The target is a type II toxin-antitoxin system RelE/ParE family toxin.

Target sequence: MTTVRIEITQHAQLQIKDAIHWRSRRETQSEARDSIKSLIIAWQSQLETLPESGKACQYFDAPEFREIVKGNYRFIYEIRNTGKQFNIYLLIFCHVRMDYQDLIKQFGHV

Starting minibinder: MEVAIRKAREFLALDGDDFTILSITPERIELDDEPVVMYTFEVRFNGSSTVFRFREFIPEDEQ

Predicted complex (target, then binder):
Amino acid sequence: MTTVRIEITQHAQLQIKDAIHWRSRRETQSEARDSIKSLIIAWQSQLETLPESGKACQYFDAPEFREIVKGNYRFIYEIRNTGKQFNIYLLIFCHVRMDYQDLIKQFGHV
Amino acid sequence: MEVAIRKAREFLALDGDDFTILSITPERIELDDEPVVMYTFEVRFNGSSTVFRFREFIPEDEQ
């Protein structure tokens, strides 16, 4: 079985915190955190089972940049296969309505 | 360290039963001319082998 490791980049971590804050306008802080956590768990569980299952992100020229949607949120990440494990780097976490094209330019195809 | 754990708990709700903290590694750095401790967390969900890695940055004077 191939092992999966996930790194949450600082940029994506701030986006997750922003999403929790935004959702707290409609629910409690605890409910917002639990909702976002459940999406992260769903994303991680999919990749743990099927590491290469995300579709190619349309704004990158390289196939290692992938996209998965869970709930109303988009996970944009890089996947690298070292032969021993899949290393996954979450680059962007954003609501599906957000235009993320400009955010992507800072991650290597500026 | 206790400030960093509190922030991490707010980020991932780590005070629930479904996480295990595997390691917390401090490193002193400077951000914008200010001394900061960068805490690198490795955690996993219970029942999973997947390791999550993320960081919290705490100014040294807020420890």
């Amino acid at each position: 079985m191939t092992t999966v490791r996930i790194e949450i980049t600082q940029h994506a971590q701030l986006q997750i915190k922003d999403a929790i804050h935004w959702r707290s306008r409609r629910e409690t802080q605890s409910e917002a955190r639990d909702s976002i956590k459940s999406l992260i768990i769903a994303w991680q569980s999919q990749l743990e089972t099927l590491p290469e299952s995300g579709k190619a992100c349309q704004y990158f020229d390289a196939p290692e940049f992938r996209e998965i949607v869970k709930g109303n949120y988009r996970f944009i990440y890089e996947i690298r296969n070292t032969g021993k494990q899949f290393n996954i780097y979450l680059l962007i976490f954003c609501h599906v309505r957000m235009d993320y094209q400009d955010l992507i330019k800072q991650f290597g195809h500026v | 360290m206790e400030v960093a754990i509190r922030k991490a708990r707010e980020f991932l709700a780590l005070d629930g039963d479904d996480f295990t903290i595997l390691s917390i590694t401090p490193e002193r750095i400077e951000l914008d001319d200010e001394p900061v401790v960068m805490y690198t967390f490795e955690v996993r969900f219970n029942g999973s082998s997947t390791v999550f890695r993320f960081r919290e940055f705490i100014p040294e004077d807020e420890q």

All structures and effects on binding described here are computed predictions, not laboratory measurements.

If the binder is given S49T+R55F+E56I, it is predicted to bind the target worse than the starting design, which remains the template. Binder T49 adds a hydrogen bond to the target's E48, but the edits in strand 3 remove salt bridges. F55 only rests against the target's E7, and I56 lets go of the target's K17 and Q13. These losses may outweigh the new bond.

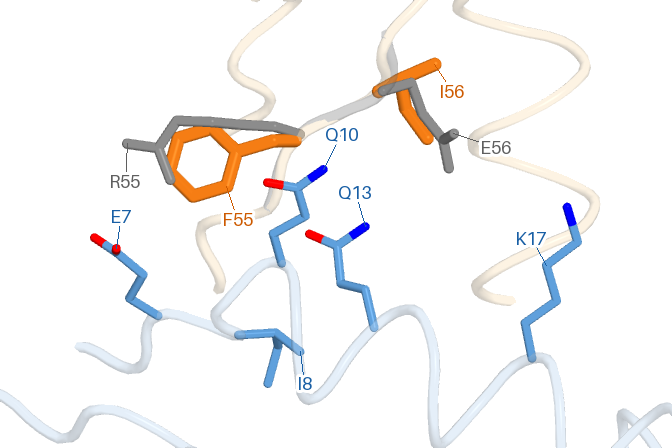
R55F+E56I near target E7, Q13 and K17, with old side chains gray, new ones orange and target residues blue. Throughout, dashed lines are the polar contacts of just the one model drawn; some don't hold up in repeat predictions, and the text doesn't count them.

In the presence of R9K+D18P, predicted binding appears greatly diminished. Binder R9, in helix 1, hardly reaches the target to begin with, whereas loop residue D18 forms a salt bridge with the target's K37. Proline loses that contact and may also distort the loop. The binder's neighboring D17 takes over the bridge, apparently without making up the difference.

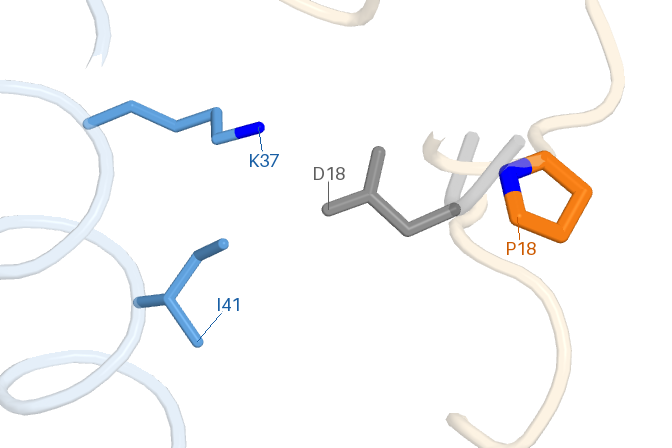
D18P beside target K37 and I41.

The F11D+M38R variant is expected to gain affinity, and it becomes the template. In helix 1, binder F11 lies against the target's I8, Q13, I16 and K17. Aspartate trades that packing for a salt bridge to K17, which binder E56 gives up, while binder L12 settles against the target's I8. Position 38, in strand 2, makes no lasting contact as either residue. The helix is the more visible explanation, but neither edit is tested alone.

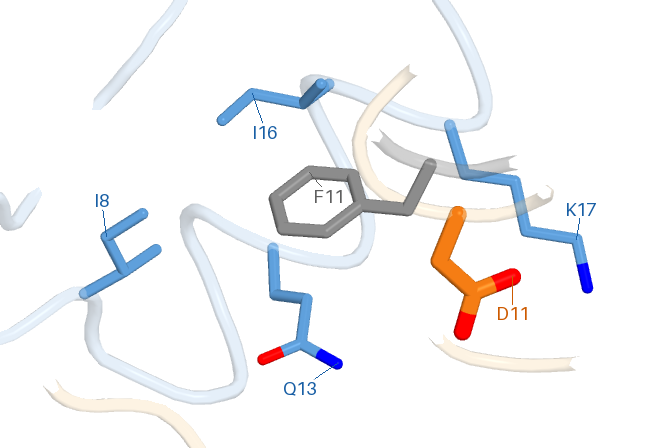
F11D among target I8, Q13, I16 and K17.

Where A13S+V51I+R55F is made, modelled affinity drops sharply. In the binder's loops, S13 adds packing and a backbone hydrogen bond with the target's K37, and I51 leans on the target's R5. However, F55 again gives up the salt bridge to target E7, and binder L12 leaves target I8. An aromatic ring may be a poor partner for that glutamate, though the contacts don't readily explain so large a drop.

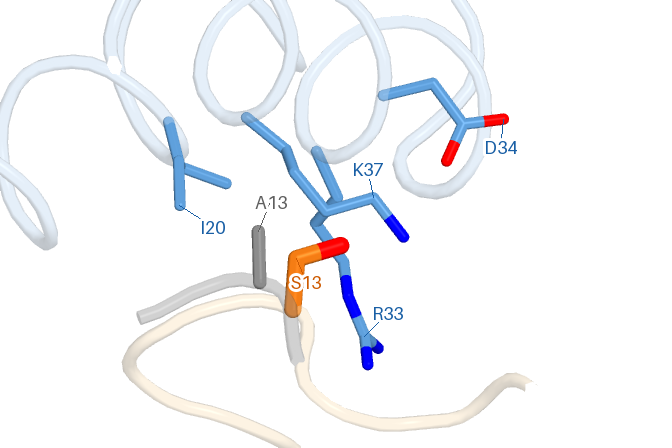
A13S with target I20, R33, D34 and K37.

The complex between the target and the S49T+E56I variant is predicted to be tighter than the template's, so both edits carry forward. Binder T49 keeps serine's hydrogen bonds to target E48, while I56 loses a hydrogen bond to target Q13 and only grazes it. Binder D11 shifts from a salt bridge to packing with target K17. Unlike in the first mutant, binder R55 stays and position 56 has no salt bridge left to lose. That may lower the cost, but the gain itself has no obvious source.

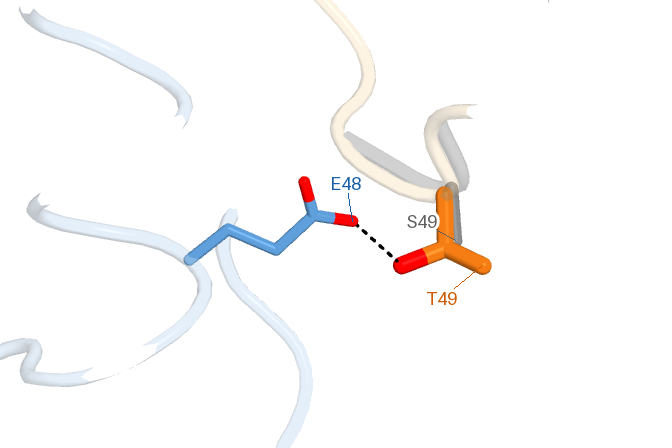
S49T next to target E48.

Given T50Y+V51Y+R55A, the binder is expected to bind much worse. The loop tyrosines touch more of the target, with Y50 reaching its L47 and E48, and Y51 its T3. Binder A55 keeps its backbone hydrogen bonds but cannot pair with the target's E7. The rings may be too bulky beside the target's strand, or alanine too small; either way, wider contact is no guarantee of improvement.

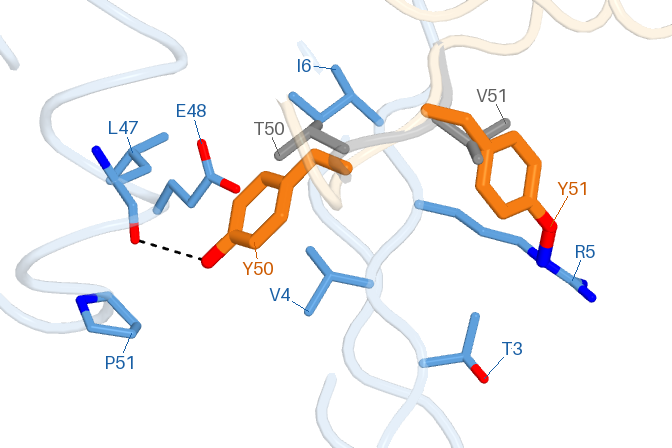
T50Y+V51Y with target T3, V4, R5, I6, L47 and E48.

With S48R+R53H present, computed binding appears diminished. In the binder's loop, R48 replaces serine's hydrogen bonds to target Q44 and E48 with packing, a salt bridge to E48 and a hydrogen bond to target S45. In strand 3, H53 keeps the backbone pairing with target I6 and I8 but loses a salt bridge to target E7. A compact polar residue may simply fit this loop better than a long, flexible one.

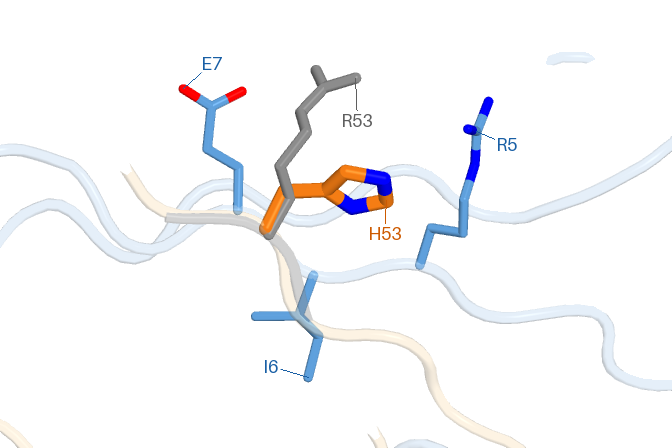
R53H opposite target R5, I6 and E7.

The L12V+T49S+F54L variant is predicted to lose a great deal of affinity. Binder L12 lies against the target's Q13 and I16, and the shorter valine reaches only Q13. Binder S49 preserves the bonds to target E48, and L54 in strand 3 meets target Q13. Lost hydrophobic contact with I16 is a plausible cause, along with valine's weaker preference for helices.

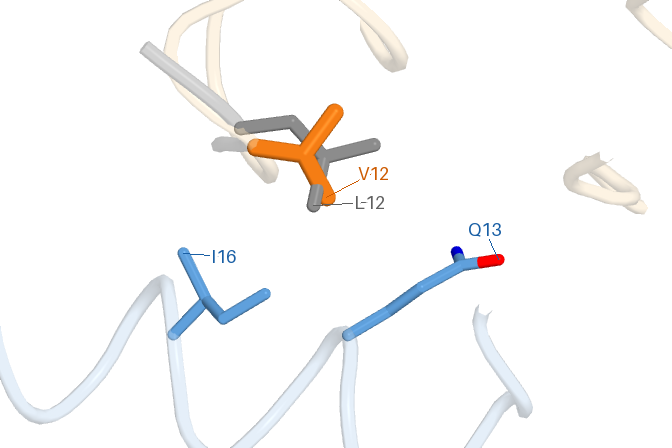
L12V facing target Q13 and I16.

Where V51I+R55L is made, predicted affinity is roughly preserved, and the template stays as it is. Binder I51 keeps its backbone bond to target I6 but no longer rests on target R5. L55 loses the salt bridge to target E7 while its backbone still holds target Q10 and Q13. That bridge therefore seems dispensable here, at least with leucine in its place.

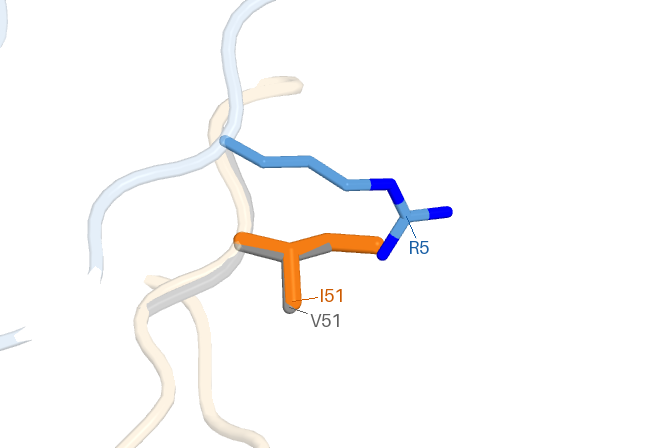
V51I beside target R5.

The modelled complex with the L12N+E42W variant holds together far less tightly than the template's. Binder N12 hydrogen bonds to target Q13 but, like valine, abandons target I16. In strand 2, W42 replaces a salt bridge to target R5 with packing, and binder R55 also loses its bridge to target E7. Putting a polar group by an isoleucine and removing an acid beside an arginine could both hurt.

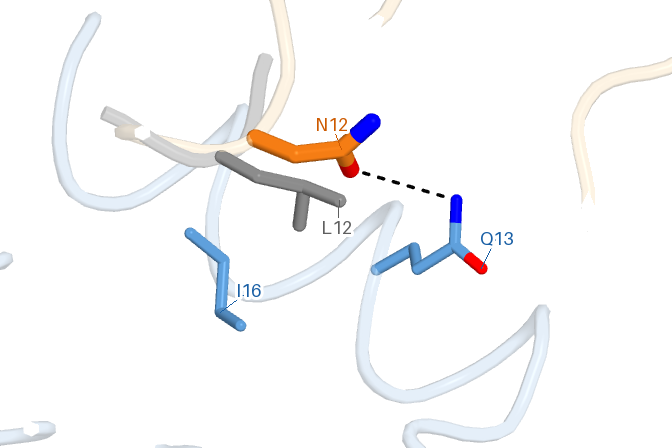
L12N facing target Q13 and I16.

If the binder is given D15G+E42D+F52I, it is predicted to bind better, and this mutant becomes the template. Binder D15 pairs with the target's R33 but also sits near its negatively charged D34. Glycine removes both interactions, and its backbone hydrogen bonds to target K37. D42 keeps the bridge to target R5. The smaller I52 holds target I6 and I8 and leaves target I40 and Q44 to binder F45, while binder D11 regains its bridge to target K17. Charge relief and repacking may both contribute.

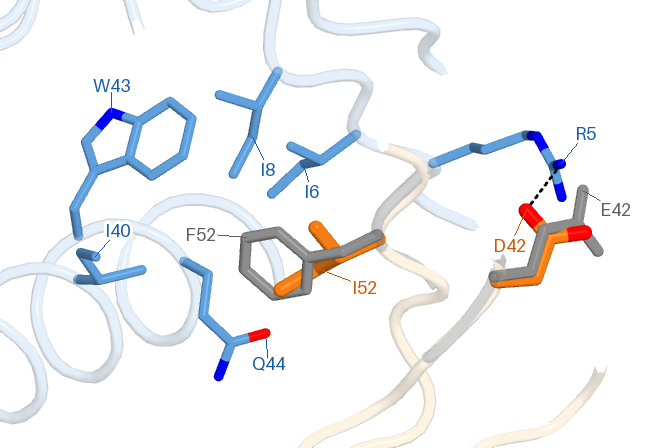
F52I+E42D with target R5, I6, I8, I40 and Q44.

In the presence of V51T+R53N, predicted binding appears essentially unaffected, so the template is kept. Binder N53 rests on the target's R5, where arginine puts like charges close together. Backbone hydrogen bonds persist from binder position 51 to target I6, and from 53 to target I6 and I8. These positions seem to work mainly through their backbones.

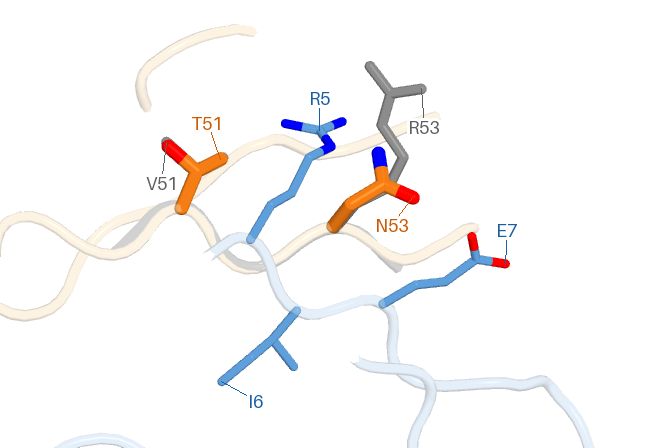
R53N+V51T along target R5, I6 and E7.

The F45R+I52F variant is expected to lose affinity. In strand 2, binder F45 covers K37, I40, I41 and Q44 on a target helix. Arginine keeps only the I41 packing and hydrogen bonds to target Q44 and S45. The restored F52 reaches target I40 and Q44 again, but binder G15 releases target K37. This largely hydrophobic patch probably prefers a ring at position 45 to a charge.

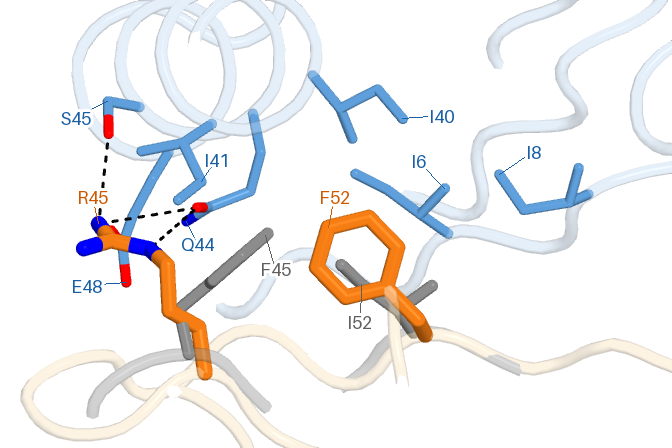
F45R+I52F with target I6, I8, I40, I41, Q44 and S45.

Where I52L+R55Y is made, computed affinity falls. Binder L52 touches target I6 and I8 just as isoleucine does. Y55 swaps the salt bridge to target E7 for a hydrogen bond and packing, and loses its backbone bond to target Q10. Farther away, binder G15 and F45 come off target K37, and F45 off target I40. Either edit might shift how the binder sits.

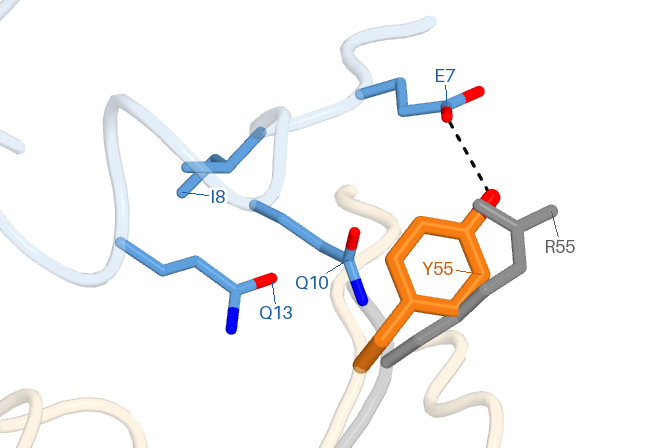
R55Y near target E7, I8, Q10 and Q13.

The complex with the A13L+R53P variant is predicted to be far weaker than the template's. No reliable bound arrangement emerges, so only the old contacts offer clues. Binder R53 pairs its backbone with target I6 and I8, and proline lacks the amide hydrogen that such strand pairing needs. Leucine might also crowd the spot where binder A13 meets target R33 and K37.

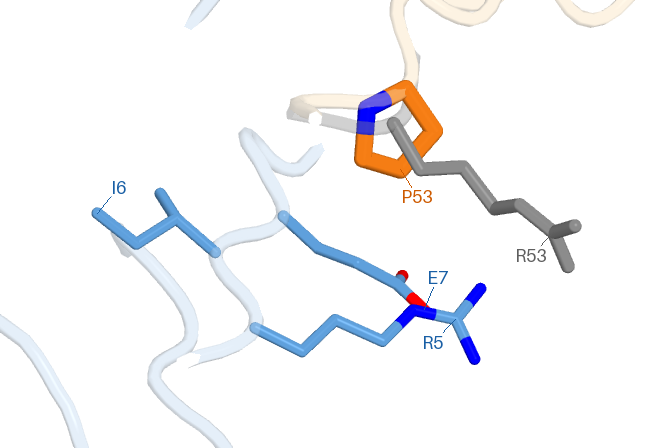
R53P opposite target R5, I6 and E7.

Given R9V+D18F, the binder is expected to bind much worse. Binder position 9 only brushes the target's R33 as either residue. F18 loses aspartate's salt bridge to the target's K37 and scarcely touches that lysine. Together with the D18P mutant, this suggests that the acid matters, although both mutants also remove binder R9.

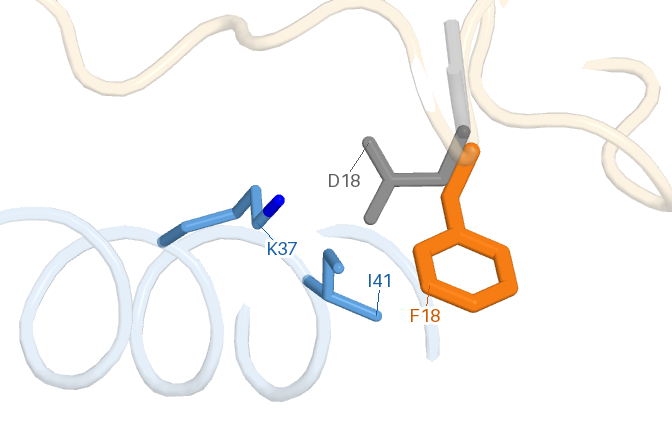
D18F beside target K37 and I41.

The best design carries F11D+D15G+M38R+E42D+S49T+F52I+E56I and is predicted to bind far better than the start, with a confidently modelled interface.

Final sequence: MEVAIRKAREDLALGGDDFTILSITPERIELDDEPVVRYTFDVRFNGSTTVIRFRIFIPEDEQ

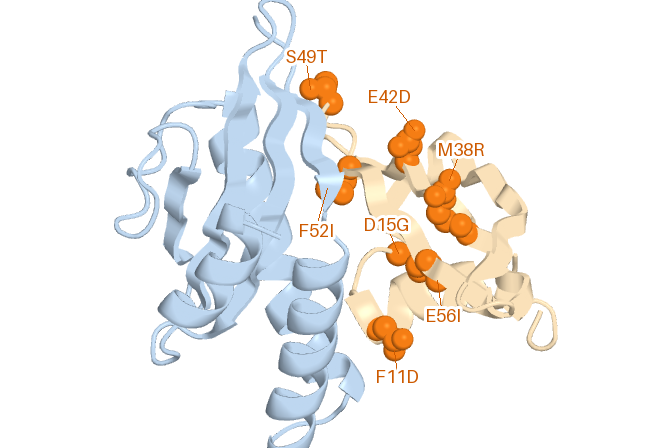
The whole final complex, with the target pale blue, the binder pale orange and side chains that differ from the start as orange spheres.

For this target, the predictions favor a binder that pairs its backbone with the target's strand at I6 and I8, using positions 51 and 53. Those side chains can vary, as threonine and asparagine show. Hydrophobic packing surrounds the pairing, with binder I52 on target I6 and I8, binder F45 on target I40 and I41, and binder L12 reaching target I16.

Around this core, the favored designs place acids against the target's positive charges: binder D18 with K37, D11 with K17, and aspartate or glutamate at 42 with R5. Small hydroxyl side chains at binder positions 48 and 49 meet the target's E48. At binder position 55, arginine pairs with target E7, and leucine is tolerated.

Because the edits come in groups, the warnings are inferences. The predictions favor avoiding proline at binder position 53, aromatic rings at 55, paired tyrosines at 50 and 51, arginine at 45, a shorter or polar residue at 12, and the loss of the acid at 18 or 42.